The target is an SCP domain-containing protein from a seed plant, and the binder is a 79-residue miniprotein.

Target sequence, which may cover only one domain: MAMNKQSWSLTLLVVLCTMGMVHLCHAQNSPQDYLNPHNAARTRLNVGPLTWDDNVAAFAQNYANQRARDCNLIHSGGPYGENLFGGSGADFSAADAVNAWVNEKADYDYNSNTCAAGKQCGHYTQVVWRNSVRLGCAKVRCNNGGIFITCNYNPPGNFIGQKPY

Starting binder: QIYPVILPVTINGSQYRVLVEFEEDASLEEIIEKFKKLYKQAMKQARLDPKQLKKLLKQLKKDTKKFKKAVLKFKKENQ

The site consists mostly of loops, around target residues H75 to E82, S112 to H123 and P156 to G161. The binder's second strand pairs with the backbone of target N158 and I160, while its first strand, a helix and two loops add contacts nearby. All structures and outcomes here are computed predictions, not laboratory measurements. Each mutant is compared with the current lead, which is initially the starting binder.

Binder R17, on the second strand, hydrogen-bonds to the backbone of target G78 and Y80 and rests on P156 and F159. Does R17M make a better binder?

Result: Yes, it is predicted to, and it becomes the current lead. Methionine gives up those hydrogen bonds but keeps the packing and strand pairing, while binder Q15 moves its hydrogen bond from target E82 to Y80. An uncharged side chain may suit the nonpolar proline and phenylalanine rings, at least in this background.

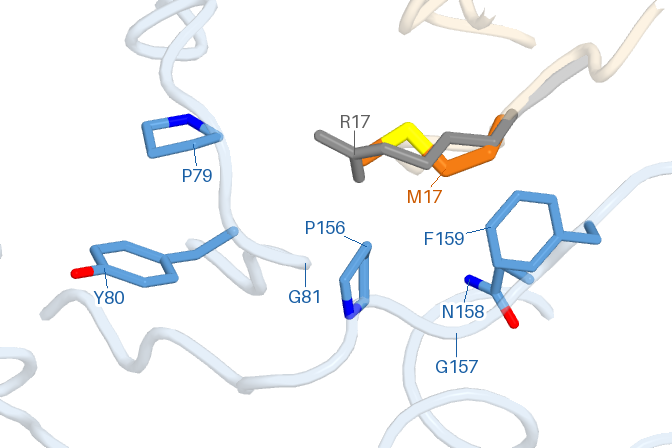
R17M near target Y80, P156 and F159, with the old side chain gray, the new one orange and target residues blue. Each close-up shows one of several predicted models, with close polar atoms joined by dashes; a bond that most other predictions lack is treated as absent in the text.

Binder N12, in the loop between the strands, hydrogen-bonds to the backbone of target K119. How does the N12S mutant bind compared with the current lead?

Result: Predicted binding is about the same, so the lead stays. Serine loses the bond and only grazes target Q120, which suggests that the bond contributes little.

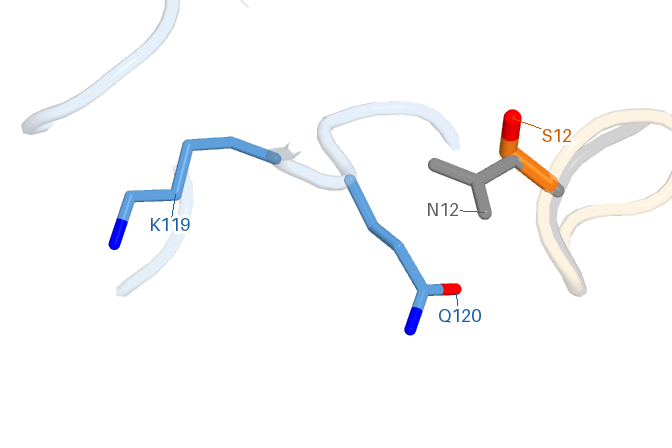
N12S beside target K119 and Q120.

Binder M17 lies against target P156 and F159. Does M17T leave the target more firmly bound?

Result: No, about as firmly in the prediction, and methionine stays. Threonine keeps the strand pairing and the contact with target F159, and a new hydrogen bond to the G157 backbone may make up for leaving P156.

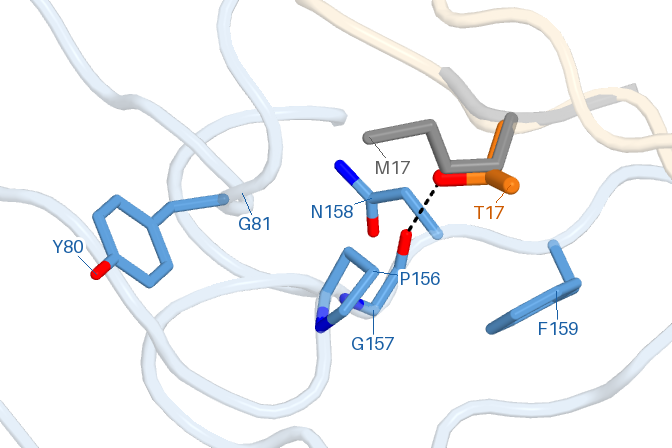
M17T near target P156, G157 and F159.

Binder I6, on the first strand, touches target F159, and binder N12 bonds to target K119. Should I6W+N12S bind worse than the current lead?

Result: No, it is expected to bind about the same, and neither swap is kept. Tryptophan spans target P156 and F159, serine again drops the K119 bond, and binder R47 loses a hydrogen bond to target T114. The added aromatic surface brings no evident net gain.

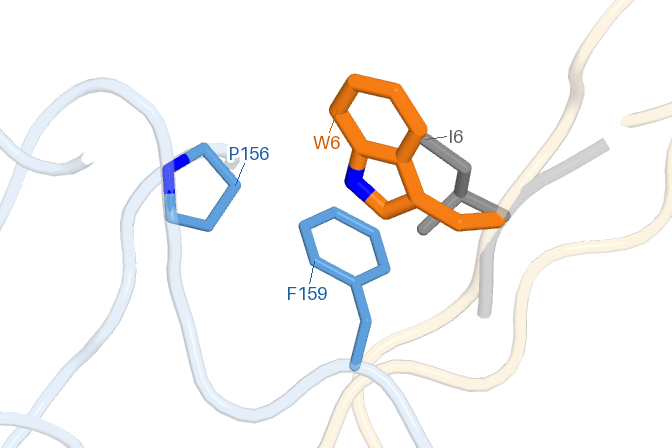
I6W beside target P156 and F159.

Binder I6 rests on target F159, while Q41, in the binder's helix, only brushes target G161. Does I6T+Q41L improve the binder?

Result: Yes, predicted binding improves, and this mutant becomes the current lead. Threonine hardly reaches target F159, but leucine settles against target I160. That nonpolar contact is a plausible cause, though neither swap is tested alone.

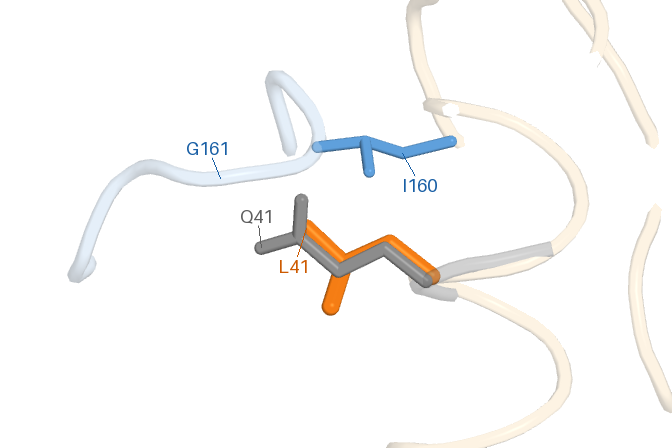
Q41L beside target I160 and G161.

In the binder's loop, G13 hydrogen-bonds through its backbone to target H75, and binder L41 touches target I160. How does G13Y+L41M compare with the current lead?

Result: It is predicted to bind more weakly and is set aside. Tyrosine keeps the backbone bond and adds contact with target Q120, while methionine still meets I160. These contacts do not explain the decline.

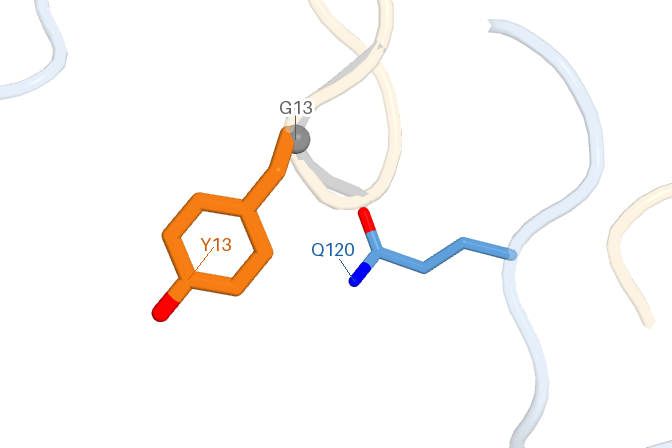
G13Y beside target Q120.

Binder R47, in the loop after the helix, leans on target A117, and binder G13 bonds to target H75. Does G13Y+R47N hold the target more firmly?

Result: No, the modelled hold is about as firm, and the lead is unchanged. Tyrosine again reaches target Q120, while asparagine keeps A117 and bonds to the C115 backbone. This hints that L41M hurts the previous mutant, although R47N could instead be offsetting a cost of tyrosine.

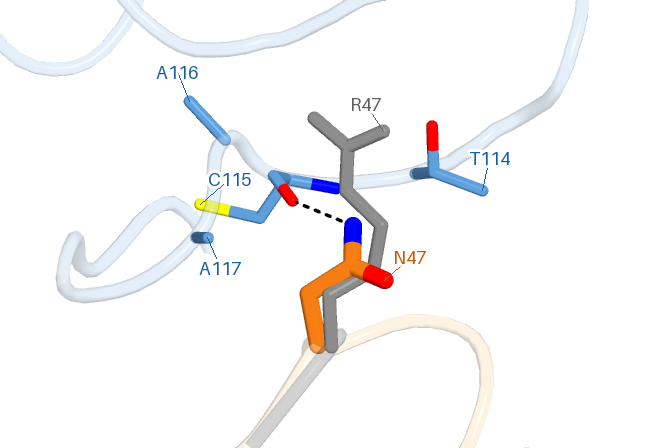
R47N near target T114, C115, A116 and A117.

Binder M17 sits on target P156 and F159, and its neighbor V18 scarcely meets target I160. Should M17R+V18I bind worse than the current lead?

Result: No, computed binding is about the same, so neither swap carries forward. Arginine bonds to the backbone of target G78, P79 and Y80, and isoleucine presses against I160. Either isoleucine compensates for arginine, or methionine's advantage is smaller in this background.

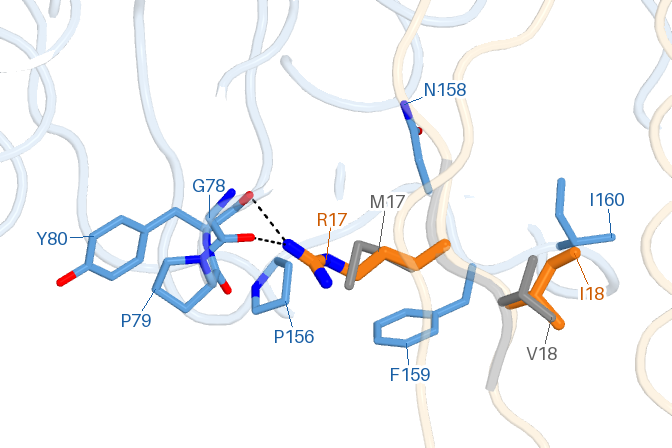
M17R+V18I near target G78, P79, Y80, F159 and I160.

Binder A42, in the helix, lies against target I160. Does A42G make a better binder?

Result: Yes, according to the prediction, and it becomes the current lead. Glycine makes only faint contact with target I160, and binder L38 loses its contact there too. Lost contacts do not themselves explain a gain, but removing the methyl group may ease crowding around I160.

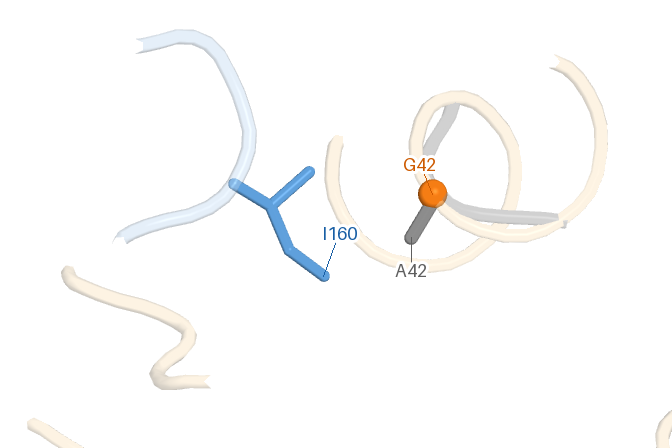
A42G beside target I160.

Binder Q15, on the second strand, touches target H75 and bonds to the Y80 backbone, while binder M17 covers target P156 and F159. How does Q15L+M17R bind relative to the current lead?

Result: The two are predicted to bind about equally, and the lead stands. Leucine contacts target H75 and E82 and keeps its backbone bond to N158. It cannot bond to Y80, but arginine bonds to both Y80 and G78, perhaps compensating.

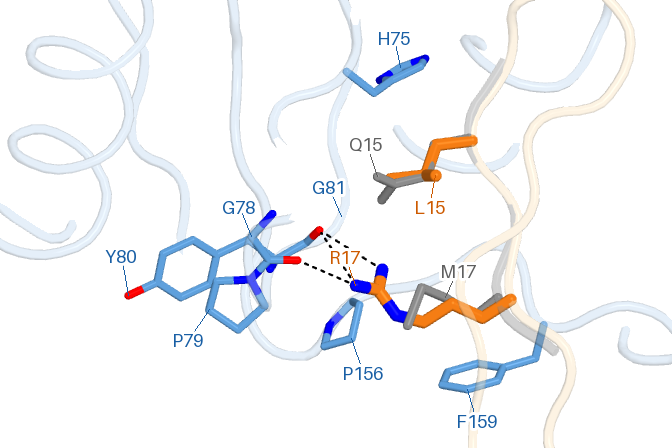
Q15L+M17R near target H75, G78, Y80 and F159.

Binder L41 rests against target I160. Does L41V leave the target more firmly bound?

Result: No, about as firmly by prediction, so leucine stays. Valine also reaches target I160, suggesting that a smaller branched, nonpolar side chain suffices.

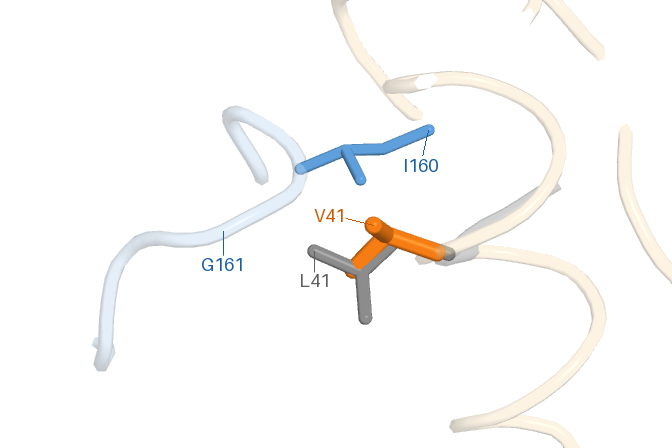
L41V beside target I160 and G161.

Binder M17 contacts target P156 and F159, and binder R47 contacts target A117. Should M17R+R47G bind worse than the current lead?

Result: No, expected binding is about the same, and the lead is retained. Arginine again bonds to target G78, P79 and Y80, and glycine pairs its backbone with G118. Binder Q45 shifts from target T114 to N113 and G161, while binder G13 and Q15 lose their bonds to target H75 and Y80. The gains and losses may cancel.

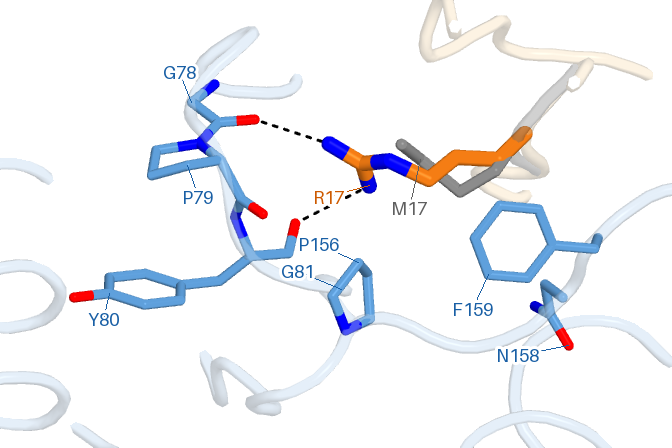
M17R near target G78, P79, Y80 and F159.

Binder V18 just brushes target I160, and binder R47 lies on target A117. Does V18M+R47S improve the binder?

Result: No, predicted binding is worse, and the mutant is dropped. Serine leaves target A117 and bonds to the backbone of C115 and G118, while binder Q45 trades target T114 for a bond to G161. Binder M18 and L38 both press on target I160, so crowding is possible, but neither swap is isolated.

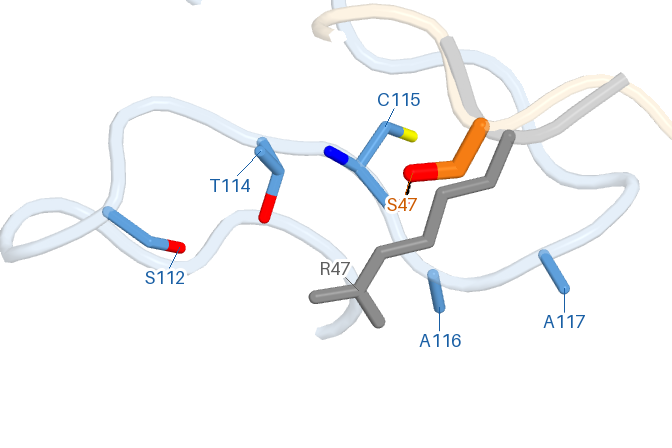
R47S near target T114, C115 and A117.

Binder N12 bonds to target K119 and Q120, while binder Y16, on the second strand, nestles against target G122, N158 and I160. How does N12Y+Y16T compare with the current lead?

Result: It is predicted to bind far more weakly and is not kept. Binder Y12 touches target Q120 without the hydrogen bonds, and T16 reaches only target I160. Binder R47 leaves target A117, although binder P8 and Q15 gain contacts. Since position 12 tolerates serine, losing the Y16 ring is the likelier cause, but a bulky Y12 may also hurt.

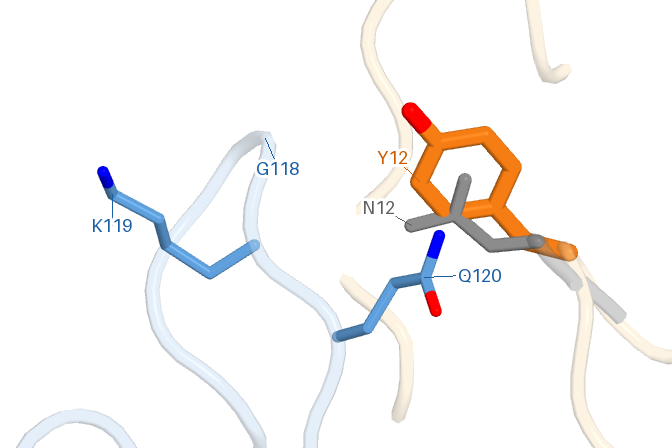
N12Y near target G118, K119 and Q120.

Binder V9, on the first strand, makes only glancing contact with target I160. Does V9F hold the target more firmly?

Result: No, less firmly in the prediction, so valine stays. Phenylalanine presses on target I160, and binder N12 loses its backbone bond to target Q120. The larger ring may nudge the nearby binder loop out of position.

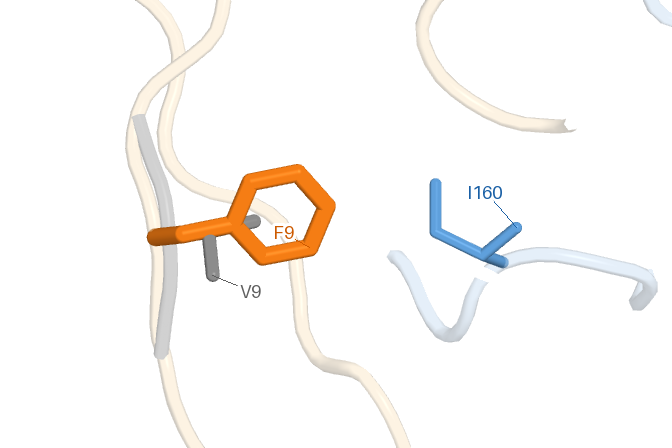
V9F beside target I160.

The best design overall carries I6T+R17M+Q41L+A42G. It is predicted to bind far better than the starting binder, and its interface is modelled with confidence.

Final binder: QIYPVTLPVTINGSQYMVLVEFEEDASLEEIIEKFKKLYKLGMKQARLDPKQLKKLLKQLKKDTKKFKKAVLKFKKENQ

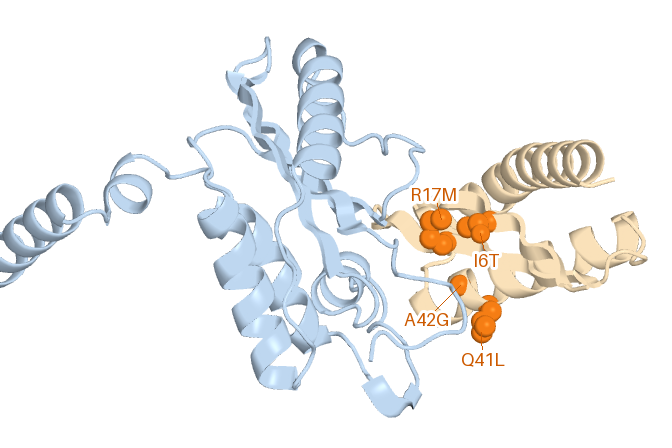
The final complex, with the target pale blue, the binder pale orange and side chains that differ from the start as orange spheres.

The predictions favor a binder whose second strand pairs with the backbone of target N158 and I160. On that strand, they support keeping tyrosine at position 16, against target G122, N158 and I160, and using methionine or threonine at 17, against target F159. Arginine at 17 offers no predicted advantage despite its extra hydrogen bonds. Binder T10, G13 and Q15 engage target H75, while binder Q45 and R47 meet the target loop from T114 to A117. Positions 12, 15 and 47 accept some substitutions, the latter two tested only alongside other swaps.

Around target I160, the predictions favor a modest fit: leucine or valine at binder position 41, glycine at 42 and valine at 9. They disfavor V9F, G13Y+L41M, V18M+R47S and especially N12Y+Y16T. Added contact with target I160 is not reliably a gain, and leaving it room appears to matter as well.